The target was a DUF4242 domain-containing protein from Nocardioides.

Target sequence: MSRGLPDSDRPGPPYVPRIDTIREHQVFLVERYQPGATLADVRASVARLDALRSQHGTVRHVSSTLVPREEAVFALFVADSVDAVIRLNRAAGLQVDRVVTGVYLTAGAHVEGVP

Starting nanobody (VHH), numbered sequentially along the chain: QVQLQESGGGLVQAGGSLRLSCAASGRTLSDWQAGWFRQAPGKEREFVAAVNWNGRRTYNADSVKGRFTISRDNAKNTVSLQMNSLKPEDTAVYYCAADIVFLDNGPYAEYWGQGTQVTVSS

The predicted pose of the binder on its target:
């Protein structure tokens, strides 16, 4: 048994931990490998996530991006943990192929529009 | 609730081949990445291979790349691992896994089979 799969807040060394010197939110980028996905499919996925918002108060869906050339949808979340992200997506019946942590920035050196 | 049942393990000479199969019941695999992990005595369980929900994208650990081929058959609700050019280092208990998600610190799986022993003699 792996060490239980801690929802590890110990990512490997190649990525940067939270940076205190800029405005940032810990974000989680979910990848869904979905050949042939359409905007209608993405809209449906967003509606399912929104419908579950009150039941999953430690995670919030920020955006979803359809990238047809990658045959993928990338969905961005702000959350307390990767487990919260996975649970919301599973409850919505949505595929979760990969989740990576990151820091979301908008114009300039600071994050805007990300709660 | 999904149950995963492995088959196809056994004893094989180095250089030989085995094919593992994993049948799922209770729920379809068709929404999930599925695959195989292994654990040798005294070592941590390690990722071997995974295949995405529709079979078009596969992932292999570097140690098995070129030798192992993963596939799935959603109509039969199975995932299989063809293991060629086996080495003594491949000796381990092989576990079928489902709902595999790749995380920053490595792949995670929600559902596990009981494991099947593969022993490669030199």
């Amino acid at each position: 048994m792996s060490r239980g799969l801690p929802d590890s807040d110990r990512p490997g060394p190649p990525y940067v931990p939270r940076i205190d010197t800029i405005r940032e939110h810990q974000v989680f980028l979910v990848e869904r490998y979905q050949p042939g996905a359409t905007l209608a499919d993405v809209r449906a996925s967003v509606a399912r996530l929104d419908a579950l918002r009150s039941q999953h108060g430690t995670v919030r869906h920020v955006s979803s991006t359809l990238v047809p050339r990658e045959e993928a949808v990338f969905a961005l979340f702000v959350a307390d943990s990767v487990d919260a992200v996975i649970r919301l997506n599973r409850a919505a019946g949505l595929q979760v192929d990969r989740v990576v942590t990151g820091v979301y920035l908008t114009a300039g050196a600071h994050v805007e529009g990300v709660p | 609730q999904v149950q995963l049942q492995e088959s196809g393990g056994g004893l094989v000479q180095a250089g030989g081949s085995l094919r593992l199969s994993c049948a799922a019941s209770g729920r379809t695999l068709s929404d999930w990445q599925a695959g195989w992990f292994r654990q040798a005595p005294g070592k941590e369980r390690e990722f071997v291979a995974a295949v995405n929900w529709n079979g078009r994208r596969t992932y292999n650990a570097d140690s098995v790349k070129g030798r192992f081929t993963i596939s799935r058959d959603n109509a039969k609700n199975t995932v299989s691992l063809q293991m060629n050019s086996l080495k003594p280092e491949d000796t381990a208990v092989y576990y079928c896994a489902a709902d595999i998600v790749f995380l920053d610190n490595g792949p995670y799986a929600e559902y596990w089979g009981q494991g099947t022993q593969v022993t490669v003699s030199s």

All structures and outcomes below were computed from a structural model, so they are plausible predictions that no experiment has checked.

## Variant 1: Q33Y

In the binder's CDR1, Q33 lay against target D97 and hydrogen-bonded to its backbone. With the swap Q33Y, predicted binding was weaker. The variant could not be placed reliably on the target, perhaps because a bulky ring could not reproduce the amide's hydrogen bond.

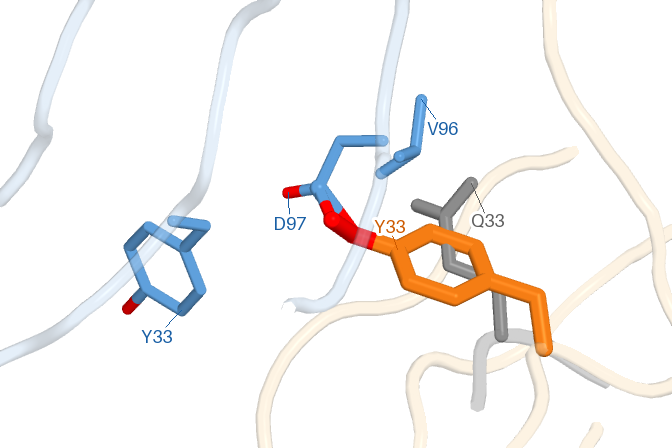
Binder swap Q33Y, with the old side chain gray, the new one orange, and target Y33, V96 and D97 blue. The close-ups each come from a single predicted structure, whose polar contacts are dashed; the description keeps to bonds found in a majority of the models.

## Variant 2: L103I

L103I reshaped a CDR3 leucine that rested on target V99. The variant ranked about level with the parent sequence, so leucine stayed. Isoleucine touched target V82 instead, apparently trading one hydrophobic contact for a comparable one.

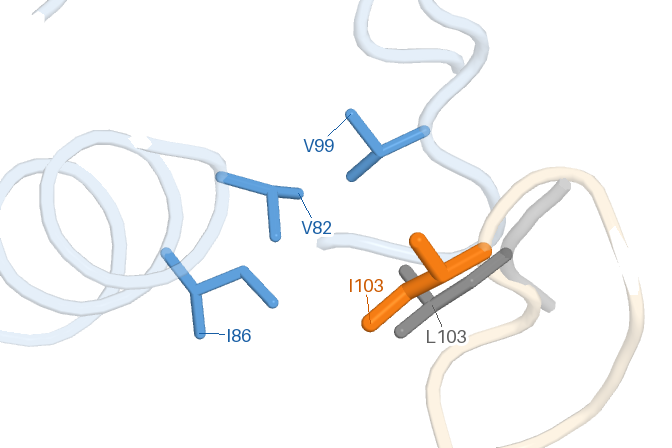
L103I with target V82, I86 and V99.

## Variant 3: D99Q and N105M

In CDR3, D99Q neutralized a salt-bridge partner of target R90, while N105M changed a residue with no lasting target contact. Computed binding went down, and no dependable binding mode emerged. Losing the charge pair was a plausible cause, but either swap could have contributed.

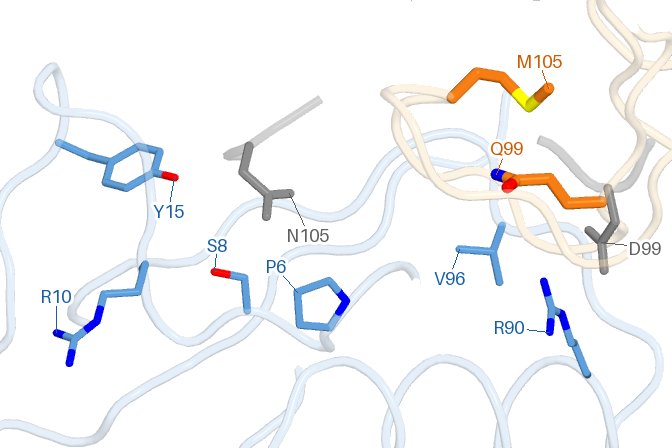
D99Q and N105M laid onto the parent's pose, with target P6, S8, R10, Y15, R90 and V96.

## Variant 4: F102E

Binder F102, in CDR3, leaned on target R98 and formed backbone-to-backbone hydrogen bonds with target D97 and V99. F102E was predicted to impair binding, and left the binder's position uncertain. Although glutamate could in principle pair with arginine, the ring's broad packing surface probably mattered more.

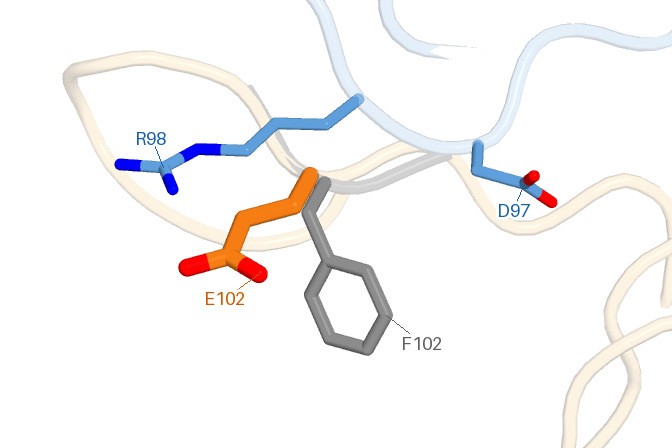
F102E with target D97 and R98.

## Variant 5: V101I

V101I added a carbon to a CDR3 side chain that touched target V96. Predicted binding was essentially unchanged, and the swap was not kept. Isoleucine reached target I86 and R98 as well as V96, which suggested that there was room here but little to gain from filling it.

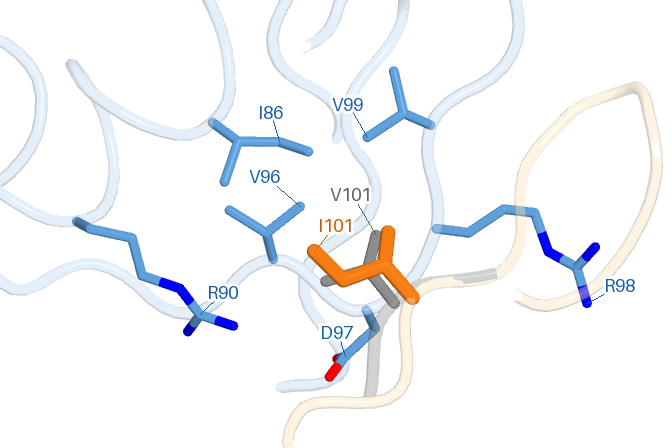
V101I with target I86, R90 and V96 through V99.

## Variant 6: N105I

N105I put a branched hydrophobic residue at a CDR3 position that had no consistent partner on the target. The variant ranked lower and yielded no trustworthy complex. The contacts did not explain this, though asparagine may have supported the loop's shape.

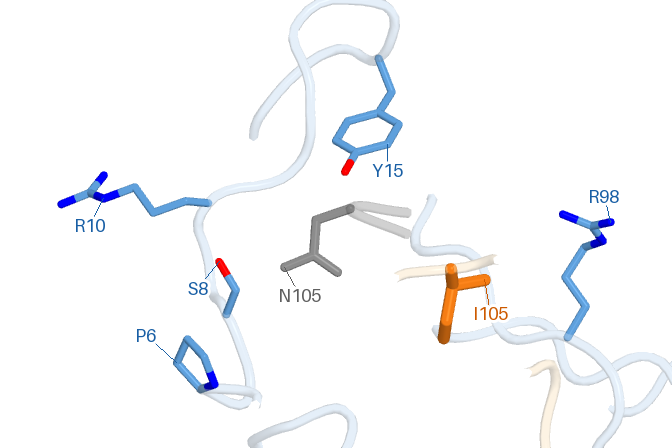
N105I laid onto the parent's pose, with target P6, S8, R10, Y15 and R98.

## Variant 7: D99E and F102Y

D99E lengthened the binder acid paired with target R90, and F102Y added a hydroxyl to the ring lying on target R98. Together they were expected to hurt binding, and the interface became uncertain. At least one of these positions seemed sensitive even to a conservative change.

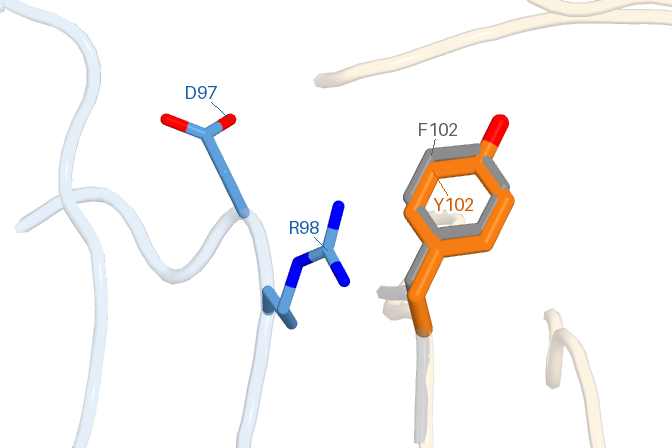
F102Y with target D97 and R98.

## Variant 8: F102S

F102S replaced the binder ring on target R98 with a small polar group. Predicted binding was weaker, with no well-defined complex. As with glutamate, the likely cost was lost packing, which may also have steadied the backbone hydrogen bonds to target D97 and V99.

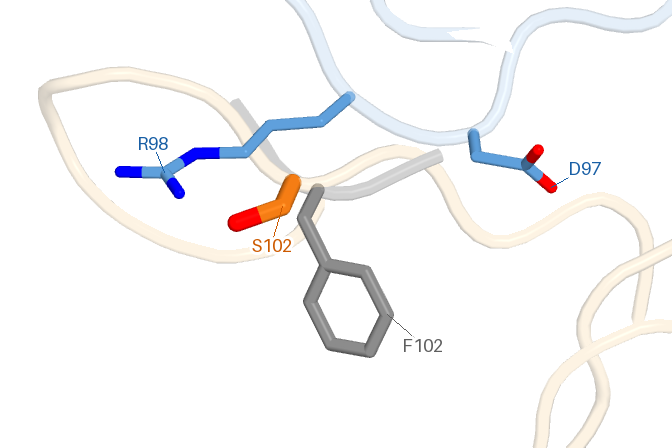
F102S with target D97 and R98.

## Variant 9: N54S and R56D

N54S and R56D altered two CDR2 residues that only grazed target Y33 and P35. Computed binding fell, and the model could not settle on a placement. Reversing the charge at binder position 56 might have repelled target E70 and E71, although the effects of the two swaps could not be separated.

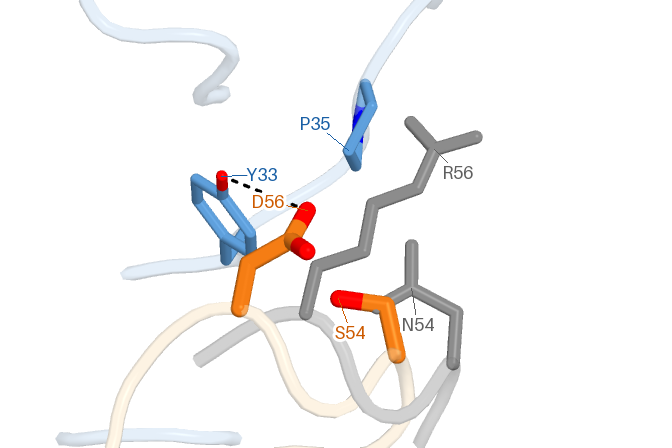
N54S and R56D with target Y33 and P35.

## Variant 10: W32F and N52S

W32F shrank a CDR1 aromatic with no stable target contact, and N52S shortened a CDR2 residue lying against target Y33. Predicted binding was much stronger, and this variant became the parent sequence.

Binder F32 still had no regular partner, and S52 still met target Y33. Elsewhere, binder Q33 lost its packing against target D97, and binder W53 its packing against target Q95. These contacts did not account for the gain. Smaller side chains may have let the loops settle better, but neither swap could be credited alone.

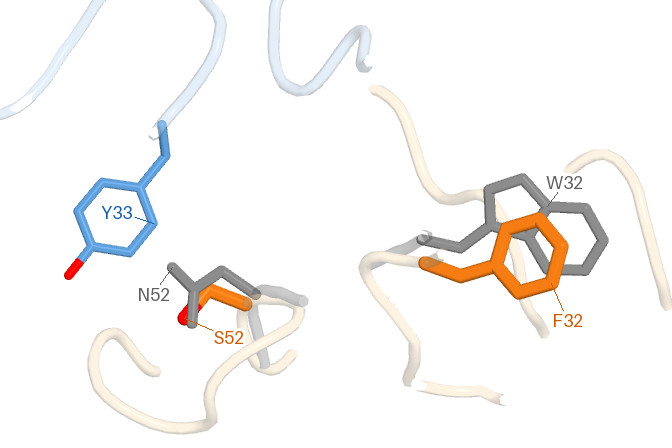
W32F and N52S with target Y33.

## Variant 11: N54D

N54D turned an amide into an acid where CDR2 brushed target Y33 and P35. The variant ranked higher and took over as the parent sequence.

Binder D54 now sat against target Y33 and hydrogen-bonded to it, while the neighboring binder W53 gained packing with target Y33 and P35. A carboxylate is a good acceptor for a tyrosine hydroxyl, so the new bond probably drew the loop closer around that ring.

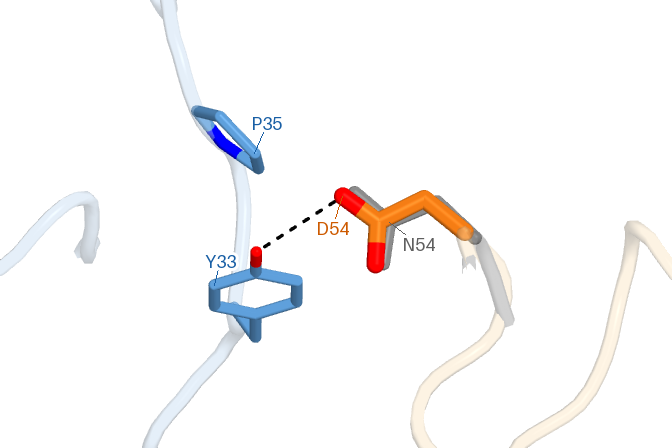
N54D with target Y33 and P35.

## Variant 12: Y108T

Y108T removed a CDR3 ring that made only glancing contact with target R90. The swap was predicted to improve binding and joined the parent sequence. Threonine made no persistent target contact, so no new interaction explained the result. It may have eased crowding near target R90 or favored the loop's bound shape.

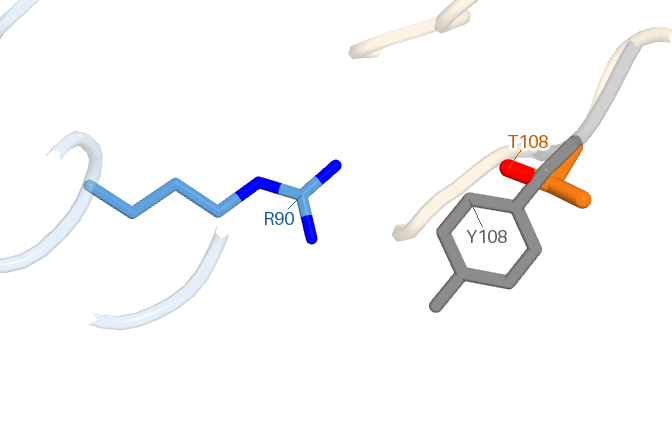
Y108T with target R90.

## Variant 13: R57E and E110G

R57E reversed the charge of a CDR2 arginine that lay on target Y33, hydrogen-bonded to the backbone of target E70 and formed a salt bridge with target E71. E110G removed a CDR3 side chain that both packed and formed a salt bridge with target R90. Computed binding went down sharply.

Binder E57 kept only the contact with target Y33, and G110 scarcely reached target R90. The loss of both salt bridges, along with an acid facing an acidic patch, probably explained the drop.

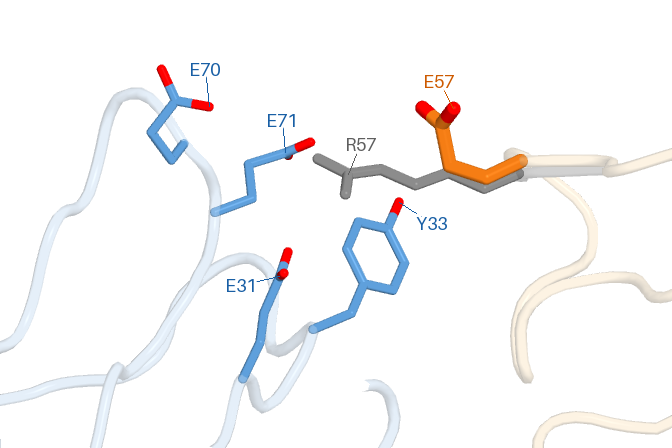
R57E with target E31, Y33, E70 and E71.

## Variant 14: Q33H and E110L

Q33H replaced the binder glutamine bonded to the backbone of target D97, and E110L replaced the glutamate paired with target R90. The variant ranked far below the parent sequence.

Binder H33 touched and hydrogen-bonded to target D97, while L110 stayed against target R90 without a salt bridge. The backbone of binder D31 gained a hydrogen bond to target Q95, and binder V101 lost its packing with target R98. The missing charge at position 110, shared with the previous variant, was a likely contributor but was never tested alone.

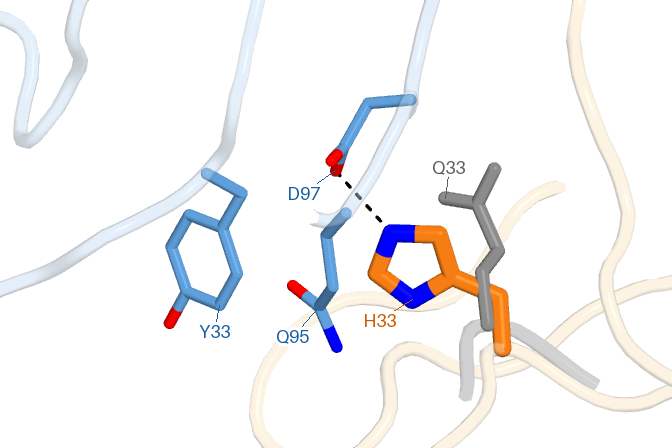
Q33H with target Y33, Q95 and D97.

## Variant 15: I100P and D104Y

In CDR3, I100P changed a residue that skimmed target V96 and D97, and D104Y changed one that hydrogen-bonded to both the backbone and side chain of target T101. Predicted binding was far weaker, and no reliable arrangement was found. Proline may have distorted the backbone leading into binder F102, and tyrosine probably could not mimic aspartate's compact hydrogen bonding.

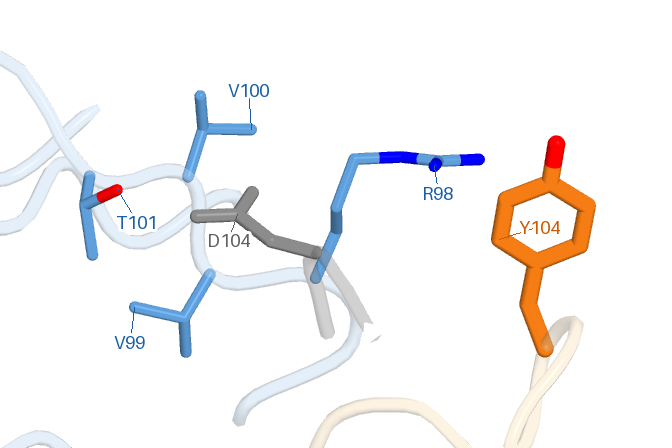
D104Y laid onto the parent's pose, with target R98, V99, V100 and T101.

## Variant 16: R56K

In the parent sequence, binder R56 now hydrogen-bonded to target Y33 and formed a salt bridge with target E71. R56K left computed binding about the same and was not adopted. Lysine only brushed target Y33, suggesting that arginine's specific bonds were dispensable, at least while the positive charge remained.

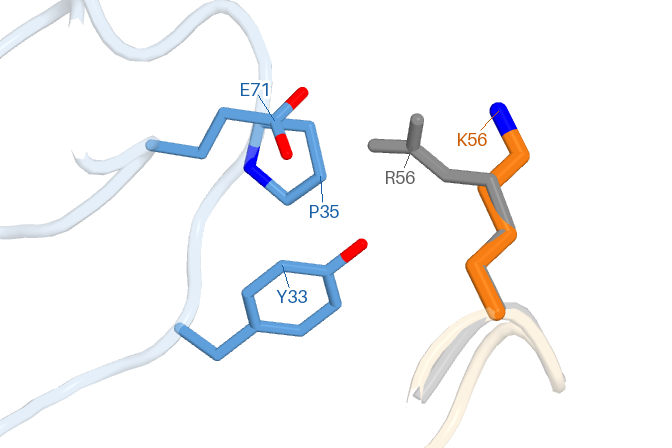
R56K with target Y33, P35 and E71.

## The resulting design

The best design was variant 12, which carried W32F, N52S, N54D and Y108T. Its predicted binding was far stronger than that of the starting nanobody.

Final sequence: QVQLQESGGGLVQAGGSLRLSCAASGRTLSDFQAGWFRQAPGKEREFVAAVSWDGRRTYNADSVKGRFTISRDNAKNTVSLQMNSLKPEDTAVYYCAADIVFLDNGPTAEYWGQGTQVTVSS

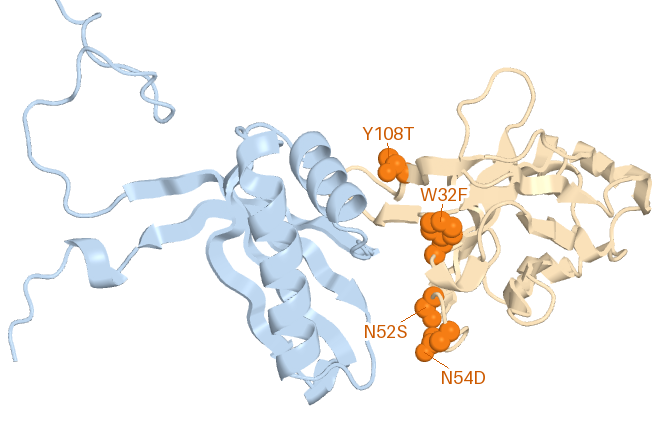
The whole final complex, with the target pale blue, the binder pale orange and the side chains that differ from the start as orange spheres.

## What the predictions favored

The predictions favored a CDR3 whose backbone paired with the target strand at D97 and V99. It carried phenylalanine at binder position 102 against target R98, flanked by aliphatic residues at 101 and 103, where isoleucine was tolerated. Binder D99 and E110 supplied acids for target R90, and binder D104 bonded to target T101, although these three were only changed alongside other swaps. In CDR1, glutamine at position 33 suited the backbone of target D97.

Around target Y33, the preferred CDR2 had a small serine at 52, tryptophan at 53 and a hydrogen-bonding aspartate at 54, with positive residues at 56 and 57 near target E71. Away from steady contact, the predictions favored threonine over tyrosine at binder position 108, and F32 in combination with S52.

The binder swaps to avoid were tyrosine at 33, a small polar or acidic residue at 102, and isoleucine at 105. Paired swaps also argued, less directly, against acids at 56 or 57, proline at 100, and replacing D99, D104 or E110.